Our target is the pyruvate/ketoisovalerate oxidoreductase catalytic domain-containing protein, from Bacteria, and our binder is a nanobody.

Target sequence: MKEIRFHGRGGQGVVMGAEMLAYAFVLEGKYASSFPTFGAERRGAPVAAFLRFDEKPIRETHQIYEPDCIMVLDPFIGRSQAIFNGLKGDGVAVINTPKQTLESWPQGLNVLGLVDATALALDEIGRAIVNTCMLGVIAKVTGWVTLESVISSLDMNFDGKLLKKNENLVKRGYESVTISVKE
Starting nanobody sequence: EVQLVESGGGLVQAGDSLRLSCTASGRTFSDSDVAWFRQAPGKEREFVSVIRPLEDSTDYADSVRGRFSISADSAKNTVYLQMNSLKPEDTAVYYCAVVPAWLGVDGTKPENYDHWGQGTQVTVSS

Co-folded model of the target and the binder:
Amino acid sequence: MKEIRFHGRGGQGVVMGAEMLAYAFVLEGKYASSFPTFGAERRGAPVAAFLRFDEKPIRETHQIYEPDCIMVLDPFIGRSQAIFNGLKGDGVAVINTPKQTLESWPQGLNVLGLVDATALALDEIGRAIVNTCMLGVIAKVTGWVTLESVISSLDMNFDGKLLKKNENLVKRGYESVTISVKE
Amino acid sequence: EVQLVESGGGLVQAGDSLRLSCTASGRTFSDSDVAWFRQAPGKEREFVSVIRPLEDSTDYADSVRGRFSISADSAKNTVYLQMNSLKPEDTAVYYCAVVPAWLGVDGTKPENYDHWGQGTQVTVSS
């Protein structure tokens, strides 16, 4: 079983990003469970979401305190070291940031994916909505789910021209991420 | 269930001001694009204004720019439309509409909104 924790702000589609990724795992014949934290209903408040997936049915319902992977959608929240709290050994992080490196690697982090998803989203859809871009990024960095399944999951929420823009944004995230491995 | 309730409409004279309110339940406006549209008799709904609290941005139709102002009160889950220097041409039913911000839609298109209020009548006499 693998556990993923998502970090962002209200309105960034954090919960819906986790749901689309869970659906992508289900399309590949895996079991997946996603759920939000109960959190702030205020503009810009920090939001977390959780995803578990496995080859077997999932019975866990509690919050994820020791994730295998974190995804950081908001570049401002990504400045906080608290986003790495509880990250397991051999941990993975995928982070939306204009930066090209971390100054220091937190404990547990083994694989890091960095992407300026905000810039890609502004270019592709004209707004800084990055959740779909980051799904492409996590697919590339982890290899846990295929790009094709992530793109198929977009049908949950998008149609028409907006679907095509988000498909492109997923592909650009997948292609643009810079991957670093702990030496 | 998402519900939107508009209020503040009425009969006024040209040059007067009105303030419309839209209060939501079942949806947090801070996570949404929230817009005002209006519909005059025999016409299609037209875009008036949109606020995007996530991006801290607003936009207006050219016909109301400089006269109308959109704002939000997150604590009350309410969006306001302050309408100044009203003209007879502003006579319409005014609707608020909402859509999740993360969908990234074009906020000027009524078909992109998933929930609508019942509307409030604004009548401006000359």

Every structure and every binding outcome I describe is computed, not measured at the bench. Residues are counted straight along each chain.

The first variant makes two substitutions in the nanobody, S30→T in CDR1 and L103→F in CDR3. In the starting design, neither residue holds a steady contact with the target. If you make this pair of changes, binding is predicted to go down. The model doesn't settle on a reliable placement for the new side chains, so the contacts can't tell us why. The start remains the current lead.

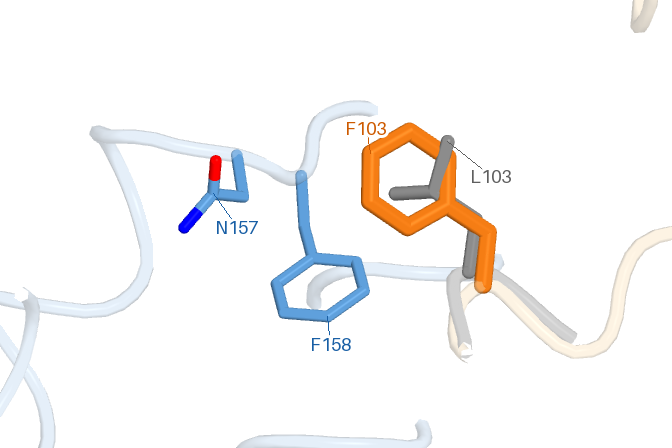
L103→F, with the old side chain in gray, the new one in orange and the target's N157 and F158 in blue, the variant laid onto the earlier design's pose. Here and below, any dashes link polar atoms that lie close in one sampled model; the discussion ignores those that don't recur across predictions.

Next, S30→T again, now with G104→Y in CDR3. Neither original residue has a steady contact here either. Variant S30→T plus G104→Y: predicted affinity for the target, against the current lead, is lower. Again the model gives no trustworthy placement, and the contacts leave the drop unexplained. Neither change is kept.

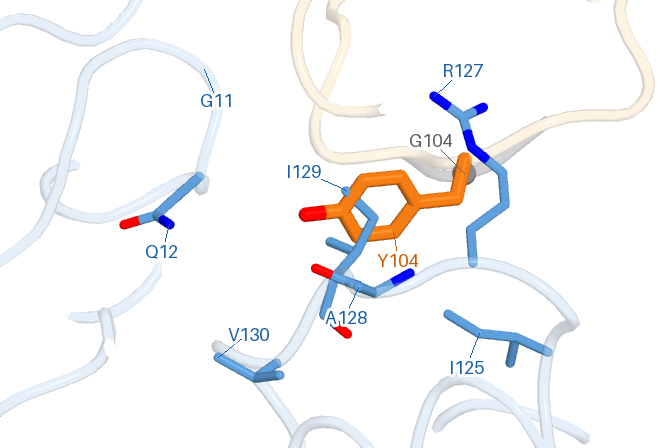
G104→Y near the target's I125, R127 and I129, the variant laid onto the earlier design's pose.

Now we move to CDR2, with R52→W and L54→M together. In the current lead R52 has no steady partner, and L54 only grazes the target's R9. Introduce this pair and what you get is a predicted decline in binding. No dependable contacts come out of the model, so we can't say which substitution hurts. Both are dropped.

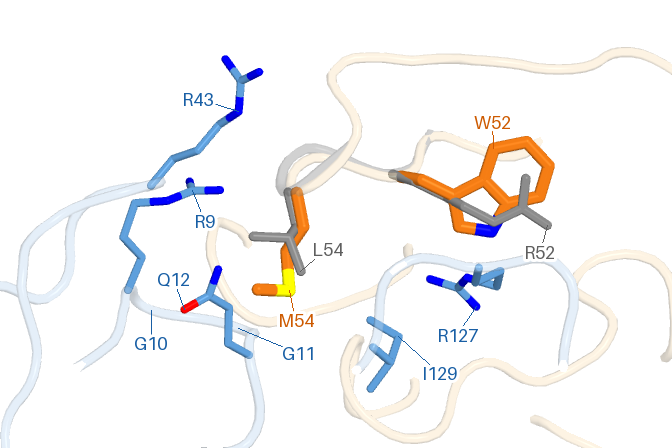
R52→W and L54→M near the target's R9, G11, R43 and R127, the variant laid onto the earlier design's pose.

Stay at position 54, but change it alone: L54→V. The leucine we're replacing has just that light touch on R9. When L54→V is modeled, the complex with the target is strongly stabilized. The pose shifts. V54 now makes a hydrogen bond to R9 through its own backbone, and its side chain sits against the target's G11, Q12 and I129. Nearby, the binder's R52 and E55 both lie against the target's R127, and the E55 side chain hydrogen-bonds to the backbone of A128. A likely reason is size: valine is smaller than leucine and may allow a closer approach. L54→V is carried forward, and this is now the current lead.

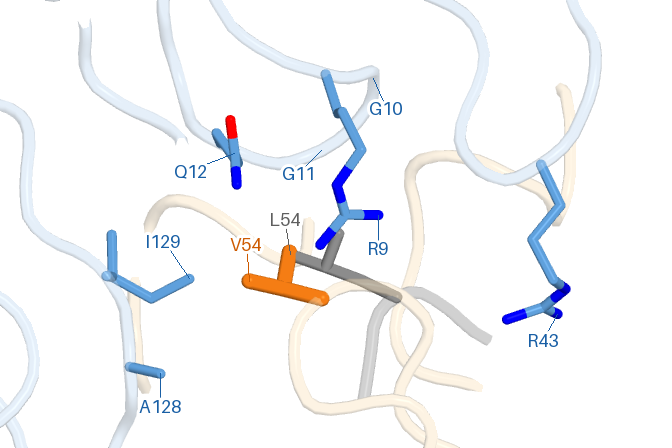
L54→V with the target's R9, G11, Q12 and I129.

From this lead, take L103→I with G104→E. L103 now rests on the target's F158, while G104 lightly touches I125, R127, I129 and L162. According to the prediction, this pair makes the binder much worse at holding the target. The new placement isn't reliable. One plausible inference is that glutamate puts bulk and charge beside largely greasy neighbors, but the two changes can't be separated. The lead stands.

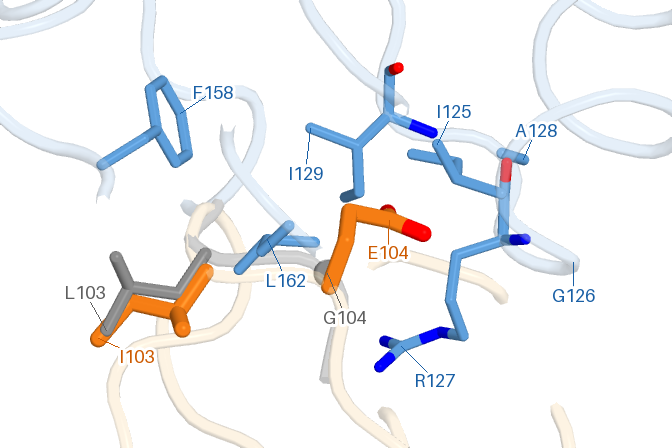
L103→I and G104→E near the target's I125, R127, F158 and L162, the variant laid onto the earlier design's pose.

What about position 103 by itself? Here it's L103→A, removing a leucine that rests on F158. If you make L103→A in this binder, predicted binding goes down, though not as steeply as with the previous pair. A103 keeps only faint contact with F158 and L162. That fits a simple inference: alanine is too small to offer the greasy surface that leucine does. Leucine stays.

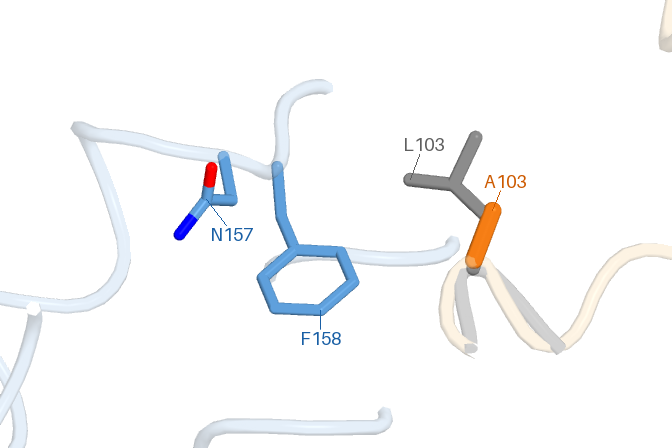
L103→A with the target's N157 and F158.

The next variant pairs E55→D with G104→Y. In the lead, E55 does a lot: it forms a salt bridge with the target's R127, and its side chain hydrogen-bonds to the backbone of A128. G104 has its light contacts around R127. Variant E55→D plus G104→Y: predicted affinity, against the current lead, is far lower. The binder lands in a different pose. D55 only brushes R9, P46 and F76, while Y104 hydrogen-bonds to H7 and lies against P46, V47 and A48. So tyrosine finds partners, but the salt bridge to R127 is gone, which probably costs more than the new contacts return. Neither change is kept.

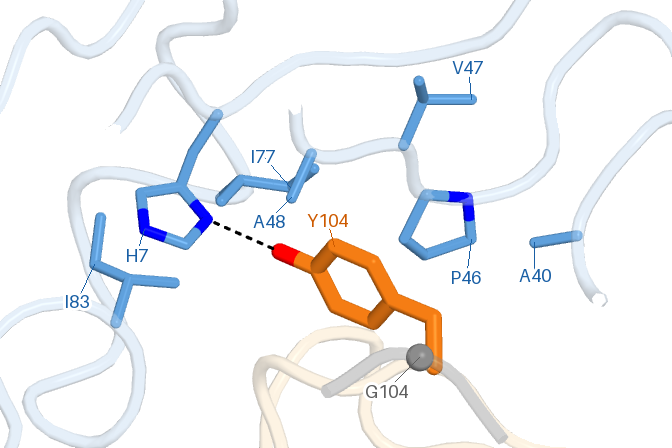
G104→Y with the target's H7, P46, V47 and A48, the old binder laid onto the new pose.

Now T28→F in CDR1 along with G104→T. T28 barely meets the target's E41, and G104 is as before. Introduce both and what you get is a large predicted decline in binding. The model offers no dependable placement, and with two changes at once, the blame can't be assigned. We go back to the lead.

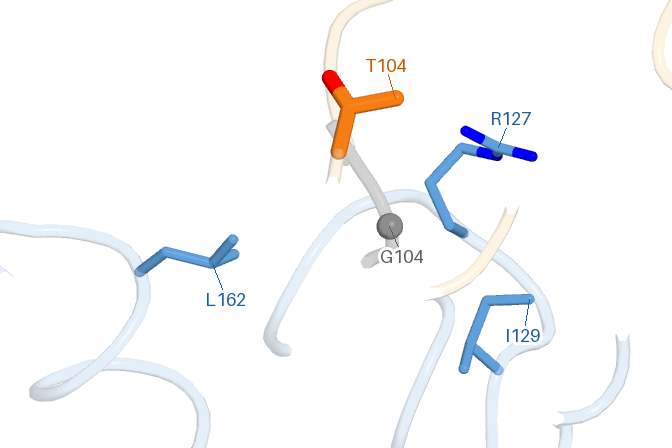
G104→T near the target's R127, I129 and L162, the variant laid onto the earlier design's pose.

So let's test position 104 alone, with G104→P. The glycine being replaced makes only those light touches on I125, R127, I129 and L162. When G104→P is modeled, the complex with the target is strongly destabilized. No reliable pose emerges. Proline is bulkier and more rigid than glycine, so my inference is that the loop needs glycine's small size, its freedom, or both. Glycine stays.

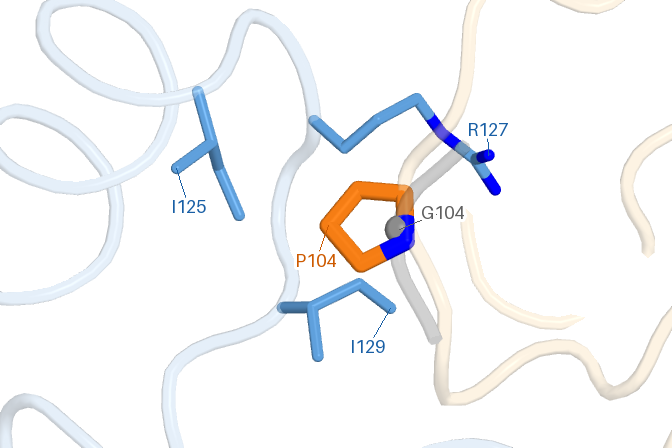
G104→P near the target's I125, R127 and I129, the variant laid onto the earlier design's pose.

Here's a pair across two loops: S30→P and V54→Y. S30 now sits against the target's R43, and V54 has its backbone hydrogen bond to R9 and its packing on G11, Q12 and I129. According to the prediction, this pair makes the binder much worse at holding the target. The new contacts can't be trusted. Tyrosine is much larger than valine and may not fit in that close space, but the proline could matter too. Both are dropped.

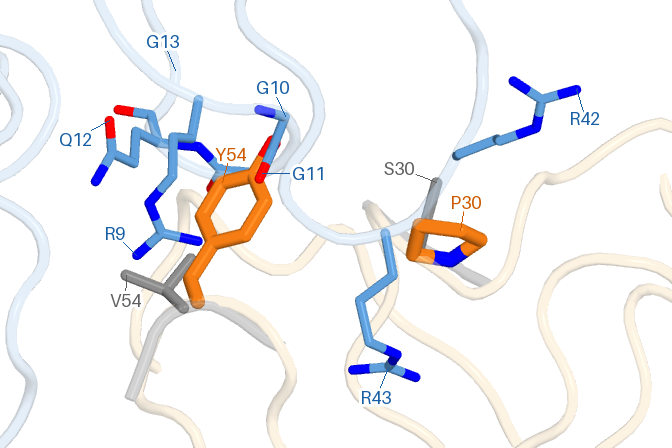
S30→P and V54→Y near the target's R9, G11, Q12 and R43, the variant laid onto the earlier design's pose.

Now a single change, R52→S. This arginine lies against the target's R127, even though both carry positive charge. If you make R52→S in this binder, predicted binding goes down sharply. You might expect relief from removing a like charge, and the contacts don't explain why that isn't what we see. R52 stays.

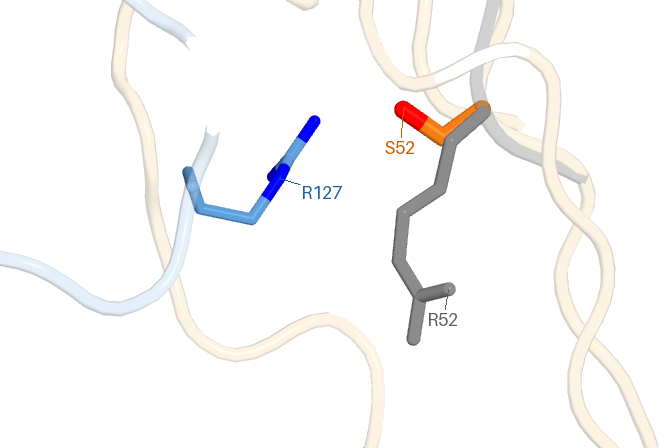
R52→S near the target's R127, the variant laid onto the earlier design's pose.

The next variant combines D33→T in CDR1 with G104→S. D33 forms a salt bridge with the target's R127; G104 still has its light contacts. Variant D33→T plus G104→S: predicted affinity, against the current lead, is far lower. The placement is unreliable. Threonine has no charge with which to replace that salt bridge, a likely part of the loss, though the serine may contribute. Neither change is kept.

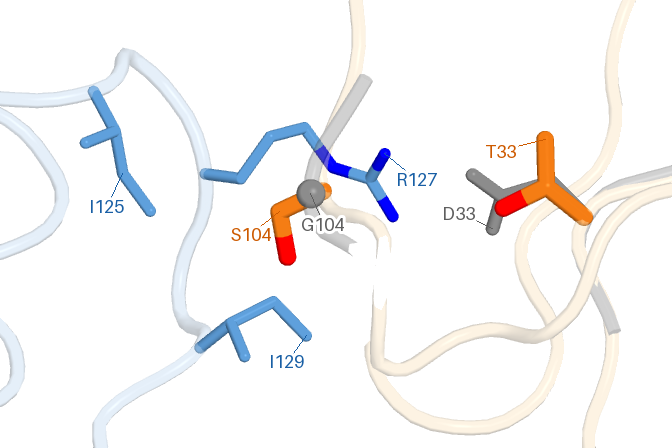
D33→T and G104→S near the target's I125, R127 and I129, the variant laid onto the earlier design's pose.

Back to position 30, with S30→Y, plus P53→V in CDR2. S30 rests on R43, and P53 only skims R9 and R43. Introduce this pair and what you get is a predicted improvement in binding. Y30 lies against the target's E41, R42 and R43, its side chain hydrogen-bonds to the backbone of E41, and its backbone pairs with that of G44. V53 sits on R43, and the backbones of F29 and S32 now hydrogen-bond to R43 as well. There are costs: D31 loses its packing on G11, R52 on R127 and L103 on F158. Tyrosine's larger aromatic, polar side chain plausibly explains part of the gain, but the pair was tested together, so neither gets sole credit. Both are carried forward in a new current lead.

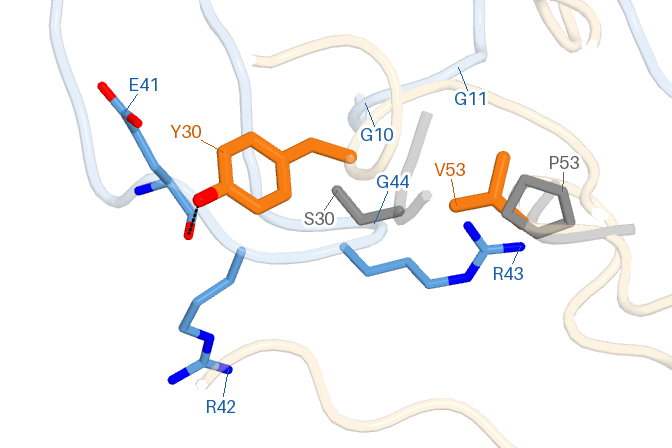
S30→Y and P53→V with the target's E41, R42, R43 and G44.

From here, take V53→T with L103→V. V53 rests on R43, and L103 has only light contact with N157, F158 and L162. When this pair is modeled, the complex with the target is strongly destabilized. There's no reliable pose. Threonine is more polar than valine, and valine smaller than leucine, so either could weaken packing; we can't tell which matters. The lead stands.

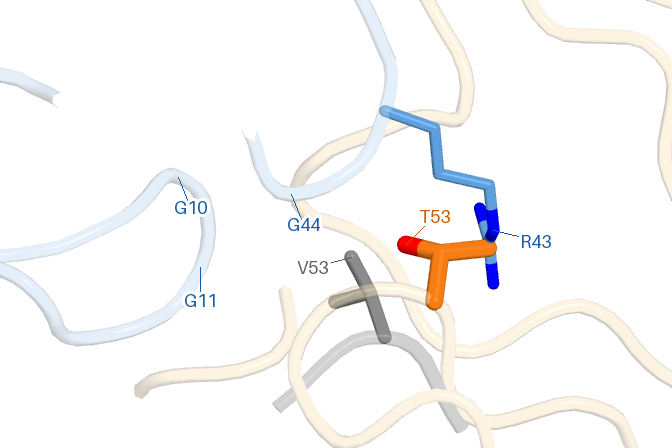
V53→T near the target's G11, R43 and G44, the variant laid onto the earlier design's pose.

Position 52 returns, alone, as R52→Q. In this lead, R52 is near R127 with like charge and no packing against it. According to the prediction, R52→Q makes the binder much worse at holding the target. The model gives no dependable contacts for Q52, and once more the listed contacts don't account for the arginine's value. It stays.

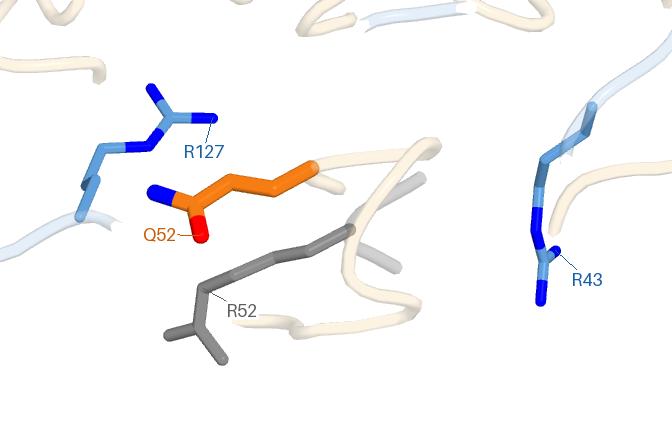
R52→Q with the target's R43 and R127.

And then L103→P, again a single change, at a leucine that lightly touches N157, F158 and L162. If you make L103→P in this binder, predicted binding goes down sharply. No trustworthy pose appears. Proline's rigidity may disturb the loop, though that's only an inference. Leucine stays.

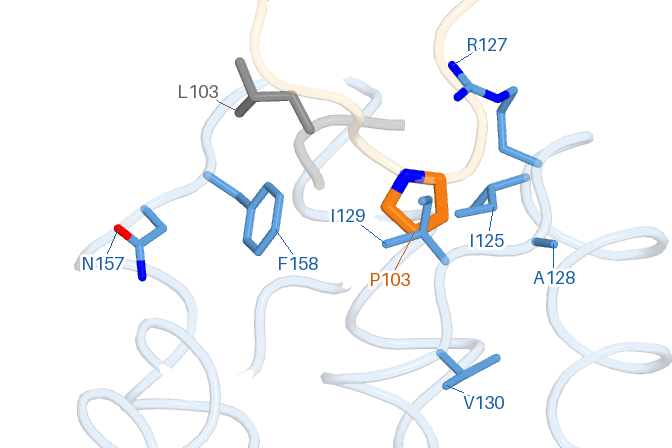
L103→P near the target's R127, N157 and F158, the variant laid onto the earlier design's pose.

That leaves the lead carrying L54→V, S30→Y and P53→V as the overall best, predicted to bind far better than the start.

Final nanobody sequence: EVQLVESGGGLVQAGDSLRLSCTASGRTFYDSDVAWFRQAPGKEREFVSVIRVVEDSTDYADSVRGRFSISADSAKNTVYLQMNSLKPEDTAVYYCAVVPAWLGVDGTKPENYDHWGQGTQVTVSS

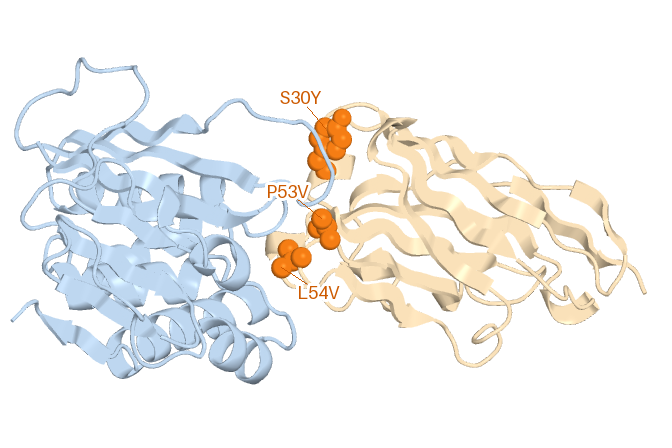
The whole final complex, with the target in pale blue, the binder in pale orange and the side chains that differ from the start as orange spheres.

So what does this target want from a binder? The predictions favor a small, greasy side chain at position 54, against the target's G11, Q12 and I129. Valine does this alone; methionine and tyrosine both lose, but in pairs. They favor acids facing R127: D33 and E55 both form salt bridges with it, and the variants that alter them lose badly, though always with a change at G104.

Around the target's R42 and R43, they favor tyrosine at 30 and valine at 53, credited as a pair. In CDR3, they favor leucine at 103, where alanine and proline each lose alone, and glycine at 104, where proline loses alone and every other replacement loses in company. W102, never varied, lies against G13, M16, N157 and F158, so it looks worth keeping. Keep R52 too, since serine and glutamine each cost a lot, even if the contacts don't say why.

What to avoid, then, is bulk at 54, any side chain larger than glycine's at 104, and the loss of the acids that face R127.